# Side-chain swaps in a nanobody against a putative integron gene cassette protein

The target was a putative integron gene cassette protein from an uncultured bacterium.

Target sequence: MPMNIKGLFEVAVKVKNLEKSSQFYTEILGFEAGLLDSARRWNFLWVSGRAGMVVLQEEKENWQQQHFSFRVEKSEIEPLKKALESKGVSVHGPVNLEWMQAVSLYFADPNGHALEFTAL

Starting nanobody, numbered sequentially along the chain: QVQLQESGGGLVQAGGSLRLSCAASGNIIILLNAGWYRQAPGKEREFVAGIGSGGLTGYADSVKGRFTISRDNAKNTVYLQMNSLKPEDTAVYYCAVLVLVLGDGLEFPDYWGQGTQVTVSS

Computed backbone of the complex, before any changes:
């Protein structure tokens, strides 16, 4: 029986400094603020309206490297690269991912996570 | 400083098999993407097979069903199993990887192997 899963909704992102990472994900990447849980040091950010969620979780002792990608359109790859670079983010790409007929941009967040924009 | 060591090429009869290996060494945080490309004399380099960080694979139409790409993340090594080889598979095969490394900051460089000759005789 196939499951009727509609896609990935949420990723938890471990961050070294909640305020600095919140600034990056909202001001640089344009994610919309949702709920700030000051007690746990978690910030819930909307991605593309209500299509998904990034949850920034401050972690100082058990932080580990993460890698994740956000889906974008092919027509947006060059504008997104320019937008990131104009805001001081070093970007690698466009990279052709020929095995999946996709194009990606790679960049780092303030924590050192490997971020990606992928267009199918 | 990342280095790629390719191995497994050589001369083989049509219908035979070879397994290529590409071991990445150095200060690698993540091996993100890897692939195999080939170039025959007088032709442009062409894509053969690729594998993403999560293991998703893709193949050129000319090799589907005969070649299999795989990776061993613990060893930062990528493999190409080539079965049912044909004379038209004759080429220099290149491994390519995209990695995350720590240089002066975090960087996403591409590295290419030196190439390994595969010759398929009839």
């Amino acid at each position: 029986m196939p499951m009727n899963i509609k896609g990935l909704f949420e990723v938890a992102v471990k961050v070294k400094n909640l305020e600095k990472s919140s600034q990056f994900y909202t001001e640089i990447l344009g994610f919309e603020a949702g709920l700030l849980d000051s007690a746990r040091r978690w910030n819930f950010l909307w991605v593309s309206g209500r299509a998904g969620m990034v949850v920034l979780q401050e972690e100082k002792e058990n932080w580990q490297q993460q890698h994740f990608s956000f889906r974008v359109e092919k027509s947006e790859i060059e504008p997104l690269k320019k937008a990131l670079e104009s805001k001081g983010v070093s970007v690698h790409g466009p990279v052709n991912l020929e095995w999946m007929q996709a194009v990606s941009l790679y960049f780092a967040d303030p924590n050192g996570h490997a971020l990606e924009f992928t267009a199918l | 400083q990342v280095q790629l060591q390719e191995s497994g090429g050589g001369l083989v009869q049509a219908g035979g098999s070879l397994r290529l290996s590409c071991a990445a060494s150095g200060n690698i945080i993540i091996l993100l993407n890897a692939g195999w490309y080939r170039q025959a004399p007088g032709k442009e380099r062409e894509f053969v097979a690729g594998i993403g960080s999560g293991g998703l694979t893709g193949y050129a139409d000319s090799v589907k069903g005969r070649f299999t790409i795989s990776r061993d993340n613990a060893k930062n090594t990528v493999y190409l199993q080539m079965n049912s080889l044909k004379p038209e598979d004759t080429a220099v095969y290149y491994c390519a990887v995209l990695v995350l490394v720590l240089g002066d900051g975090l960087e996403f460089p591409d590295y290419w192997g030196q190439g390994t000759q595969v010759t398929v005789s009839s």

All structures and effects described here were computed, and none was confirmed by experiment.

## Step 1: L32V + N33I + L106G

With L32V + N33I + L106G, recognition of the target was predicted to deteriorate sharply. In the starting binder, L32 of CDR1 lay against target H67 and Y106, while N33 touched target W99 and hydrogen-bonded to Y106. Binder L106, in CDR3, covered target A108 and G112. The variant could not be placed reliably on the target. Shortening both leucines may have removed useful nonpolar surface, but no single swap could be blamed.

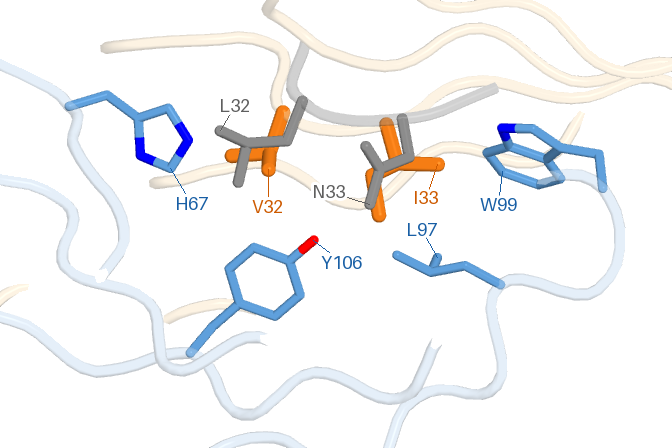
Binder swaps N33I and L32V beside target H67, L97, W99 and Y106, with old side chains in gray, new ones in orange and target residues in blue. In every panel, a dashed line is a polar contact in that particular model; a bond that most other predictions lack is treated as absent in the text.

## Step 2: L32M + L56R + L100F

The L32M + L56R + L100F variant's modelled engagement with the target faded severely. Besides altering binder L32, it put a charge on CDR2 where L56 had rested against target M100. It also enlarged CDR3 residue L100, which had only grazed target Q65, G112 and A114. Arginine is a less natural partner for methionine than leucine is, but without a dependable bound structure the cause remained open.

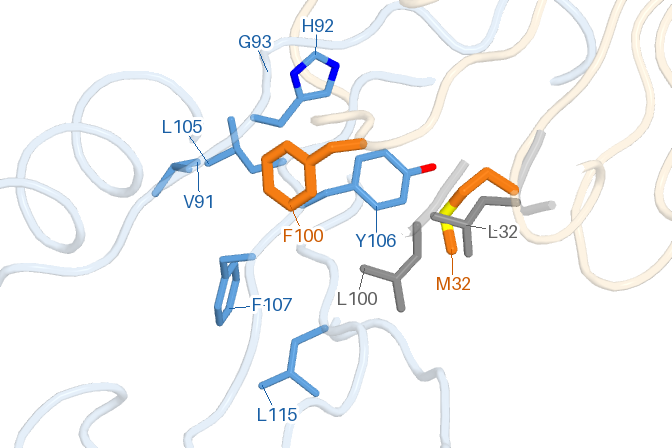
L100F and L32M laid onto the earlier design's pose, with target residues including H92, Y106 and F107.

## Step 3: G52T

Predicted affinity following G52T, with the running best as reference, decreased greatly. Binder G52, in CDR2, had only brushed target W99, and the threonine variant yielded no credible complex. Threonine adds a branched side chain and restricts the backbone, which this version of the binder may have accommodated poorly.

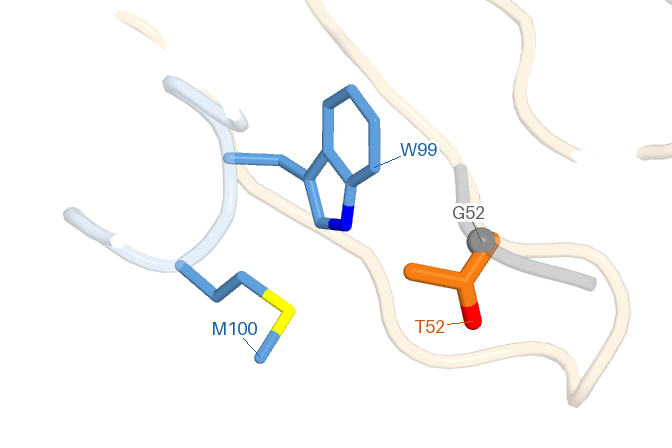
G52T laid onto the earlier design's pose, near target W99 and M100.

## Step 4: N33S

Computed binding, given N33S, dropped steeply, and the binding mode became uncertain. Binder N33 had reached both target W99 and Y106. Serine is shorter and still polar, so it may have offered too little surface to these aromatic rings.

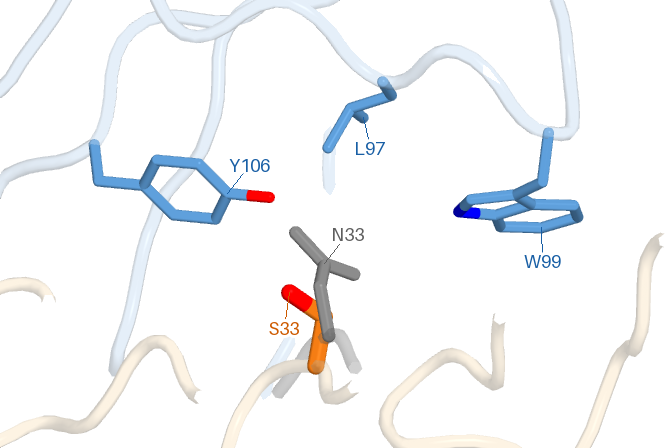
N33S with target L97, W99 and Y106.

## Step 5: T57A

As a variant of the running best, T57A was a stronger predicted binder. This CDR2 position made only glancing contact with target W99, both as threonine and as alanine, so the contacts did not explain the gain. T57A was carried forward as the new running best.

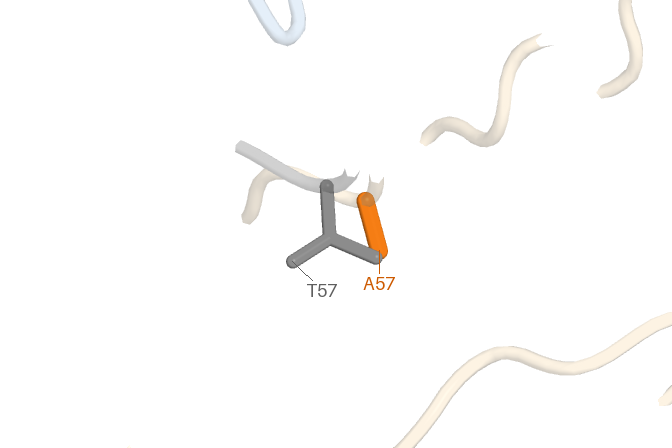
T57A, with no target residue close enough to be drawn.

## Step 6: I30L + G58P

In the predictions, I30L + G58P appeared to compromise binding badly. Binder I30, in CDR1, had leaned on target Q65, and G58, in CDR2, had skimmed target W99. No trustworthy pose emerged. Replacing flexible glycine with rigid proline is the more drastic change and could have distorted the backbone, although neither swap was tested alone.

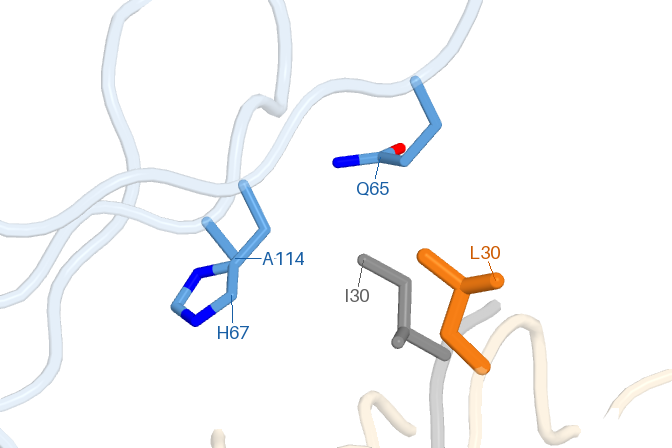
I30L laid onto the earlier design's pose, with target Q65, H67 and A114.

## Step 7: G52T

When G52T was made on the T57A background, predicted recognition of the target deteriorated markedly. As in step 3, the glycine's light touch on target W99 gave way to a complex that could not be modelled with confidence. The nearby alanine had evidently not made room for threonine or otherwise offset its effect.

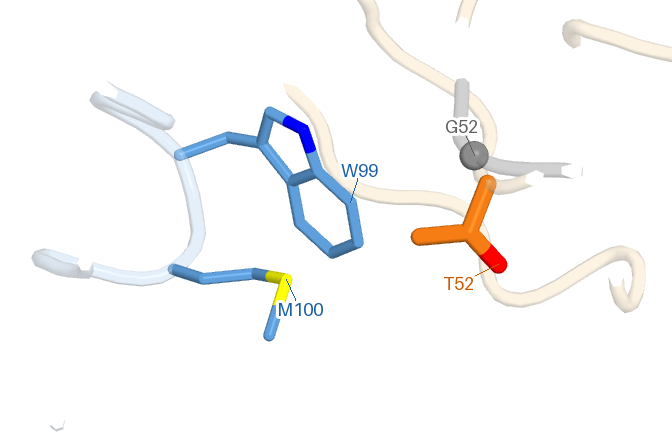
G52T with target W99 and M100.

## Step 8: N33E

The N33E variant's engagement with the target likely faded, according to the model. Binder E33 kept a hydrogen bond to target Y106, formed one to W99 and packed against L97. However, its carboxylate sat close to the like charge of target E116, and a hydrogen bond between binder framework residue Y37 and target E98 disappeared. Repulsion and that lost bond plausibly outweighed the new contacts.

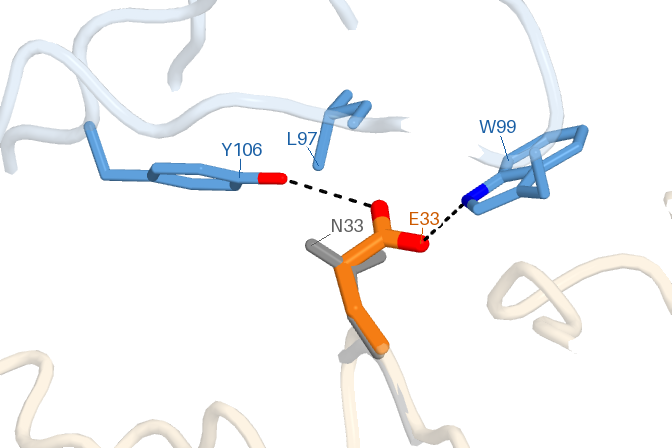
N33E with target L97, W99 and Y106.

## Step 9: L98W + L100E

Relative to the running best, expected affinity following L98W + L100E decreased substantially. Binder L98, in CDR3, had fitted against target H92 and Y106, whereas L100 met the target only marginally. The variant had no well-defined position on the target. Crowding by the large indole and the cost of a new charge at the interface were both possible causes.

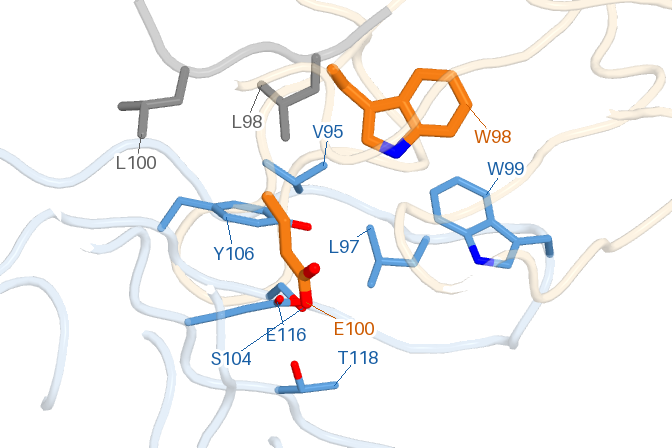
L100E and L98W laid onto the earlier design's pose, with target residues including W99, Y106 and E116.

## Step 10: I30M + G52T + S53Y

Modelled binding, given I30M + G52T + S53Y, dropped far below that of the running best. Binder I30 had contacted target Q65, while G52 and its CDR2 neighbour S53 had only grazed target W99 and H67, respectively. No reliable complex was obtained. G52T alone had already produced this result on the same background, so the step said little about the other two swaps.

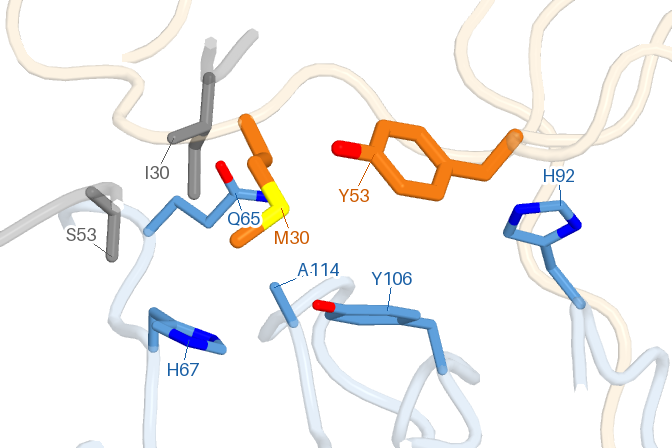
I30M and S53Y with target Q65, H67, H92, Y106 and A114.

## Step 11: L98A

As a variant of the running best, L98A was predicted to be a much weaker binder, and it lacked a convincing pose. Alanine removed most of the side chain that binder L98 had presented to target H92 and Y106, probably leaving a gap against their rings.

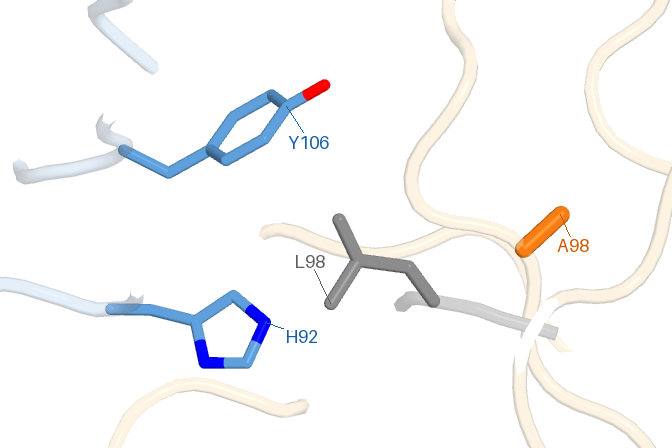
L98A with target H92 and Y106.

## Step 12: L98F

L98F appeared to compromise computed binding heavily, again leaving the complex unresolved. Phenylalanine kept binder position 98 hydrophobic but made it larger, flatter and stiffer. Together with the alanine and tryptophan variants, this suggested that the space beside target H92 and Y106 selected for leucine's size and shape.

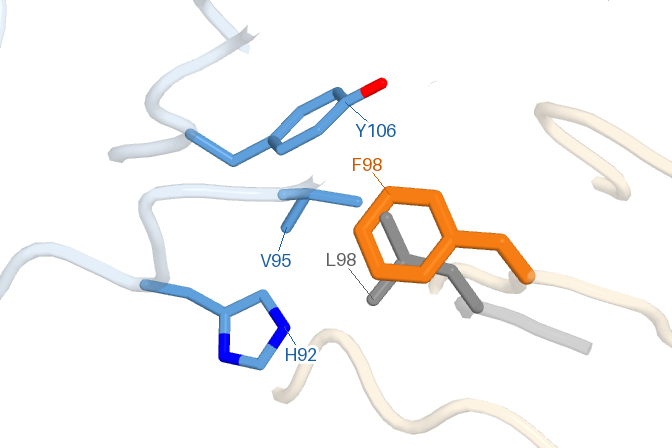
L98F with target H92, V95 and Y106.

## Step 13: N33P + G52T + S53Y

With N33P + G52T + S53Y, recognition of the target was predicted to improve. Binder P33 gave up the hydrogen bond to target Y106 and instead nestled against L97, W99 and Y106, a nonpolar patch suited to its compact ring. Binder T52 now packed against target W99, and Y53 against target H67, where glycine and serine had made only slight contact. Elsewhere, binder L32 reached target A114, and the backbone of L56 hydrogen-bonded to target W99.

Every earlier variant containing G52T had fared far worse, including that of step 10, which also carried S53Y. Proline may therefore have shaped CDR1 in a way that let the larger CDR2 residues fit, but N33P was never tested alone. All three swaps joined T57A in the running best.

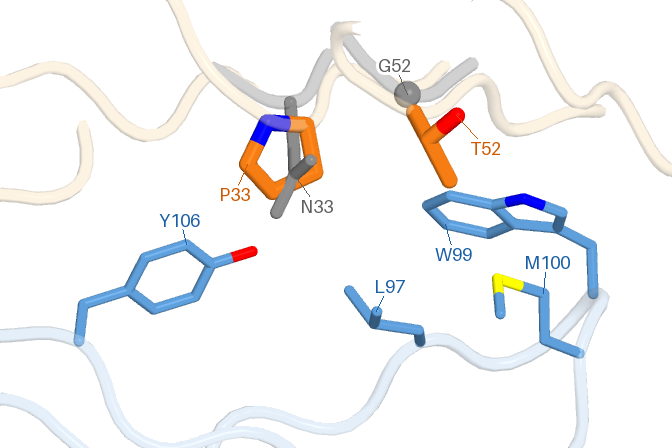
N33P and G52T with target L97, W99, M100 and Y106.

## Step 14: G58I + F108M + D110T

The G58I + F108M + D110T variant's predicted engagement with the target faded drastically, and no dependable pose remained. Binder F108, in CDR3, had packed against target H92, Y106, F107, A108 and A114, with its backbone hydrogen-bonded to H92. Binder D110 also hydrogen-bonded to H92, while G58 lay at the edge of target W99. Losing the well-surrounded phenyl ring was a plausible cause, though the other swaps could have contributed.

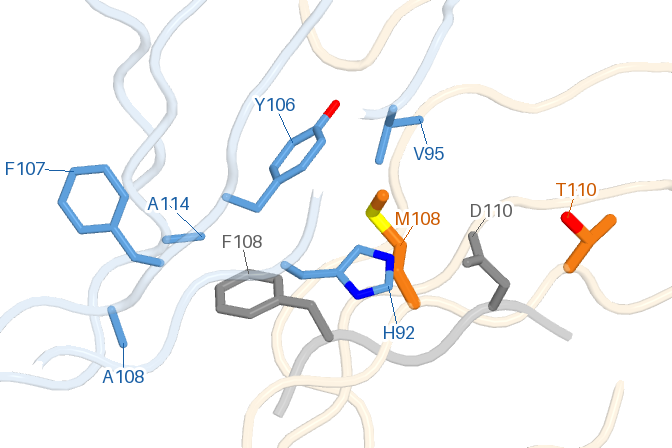
F108M and D110T with target H92, V95, Y106, F107, A108 and A114.

## Step 15: L106V

Computed affinity following L106V decreased relative to the running best. Binder L106 had spanned target A108 and G112, whereas the shorter valine retained only A108. Leucine's reach probably mattered here, because target glycine has no side chain to meet a shorter partner halfway.

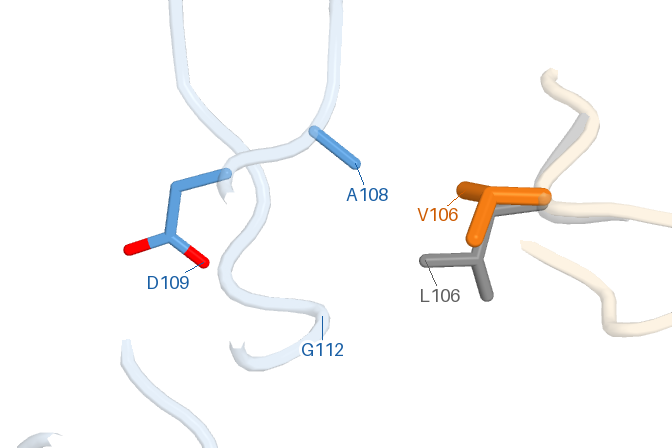
L106V with target A108, D109 and G112.

## Step 16: V101E

Predicted binding, given V101E, stayed about level. Neither valine nor glutamate at this CDR3 position made lasting contact with the target, which likely explained why the charge was tolerated. The swap was not retained.

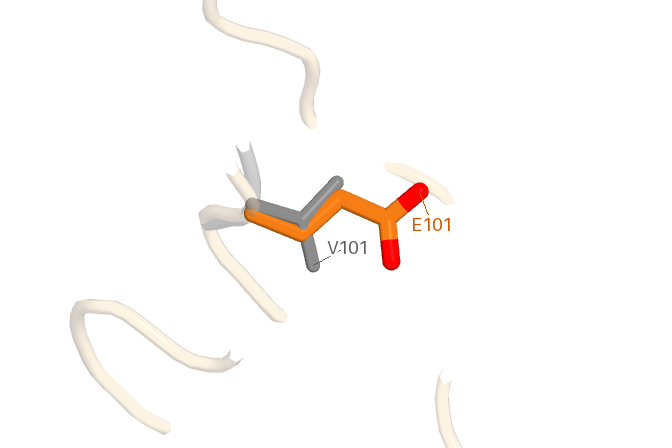
V101E, with no target residue near enough to be drawn.

## Step 17: I30M + P109R

As a variant of the running best, I30M + P109R was modelled as a stronger binder. Binder M30 kept the contact with target Q65 and extended to H67, consistent with methionine's longer, more flexible chain. In CDR3, R109 lightly touched target H92, where proline had made no persistent contact. Added packing by methionine or a freer CDR3 backbone could each have helped, and their shares were not separated. Both swaps were kept.

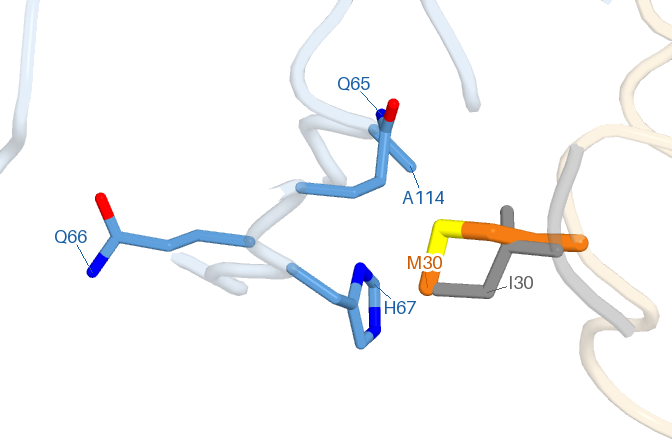
I30M with target Q65, Q66, H67 and A114.

## The design carrying I30M + N33P + G52T + S53Y + T57A + P109R

The variant from step 17 was the best overall. Its predicted binding was far better than that of the starting nanobody, although its modelled interface was only moderately confident.

Final sequence: QVQLQESGGGLVQAGGSLRLSCAASGNIIMLLPAGWYRQAPGKEREFVAGITYGGLAGYADSVKGRFTISRDNAKNTVYLQMNSLKPEDTAVYYCAVLVLVLGDGLEFRDYWGQGTQVTVSS

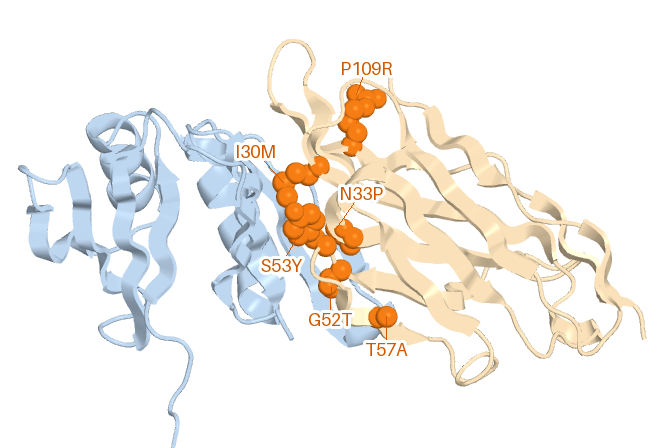
The whole final complex, with the target in pale blue, the binder in pale orange and side chains that differ from the start as orange spheres.

## What the predictions favored against this target

The predictions favored closely fitted, mostly nonpolar side chains around target H67, H92, W99 and Y106. In CDR1, binder I29 and M30 covered target Q65, M30 and L32 met H67, and L32 also reached Y106. The compact P33 lay against target L97, W99 and Y106. It was favored together with a small, branched T52 against W99 and an aromatic Y53 against H67, so these are best treated as a set. Binder L56 and framework F47 supplied hydrophobic cover for target M100 and for E98 and W99, respectively. Alanine was preferred to threonine at binder position 57, for no evident reason.

In CDR3, the models favored leucine at position 98 against target H92 and Y106, and leucine at position 106 for its reach to G112. The aromatic F108 and the hydrogen-bonding D110 held target H92, although neither was varied alone. Arginine was accepted at binder position 109, and glutamate at the non-contacting position 101.

The predictions argued against serine at binder position 33, or an acid there near target E116. They also disfavored shrinking or enlarging L98, shortening L106, and introducing G52T without its accompanying swaps. Both variants that replaced binder G58 fared far worse, though each carried other changes, so keeping that glycine was the cautious choice.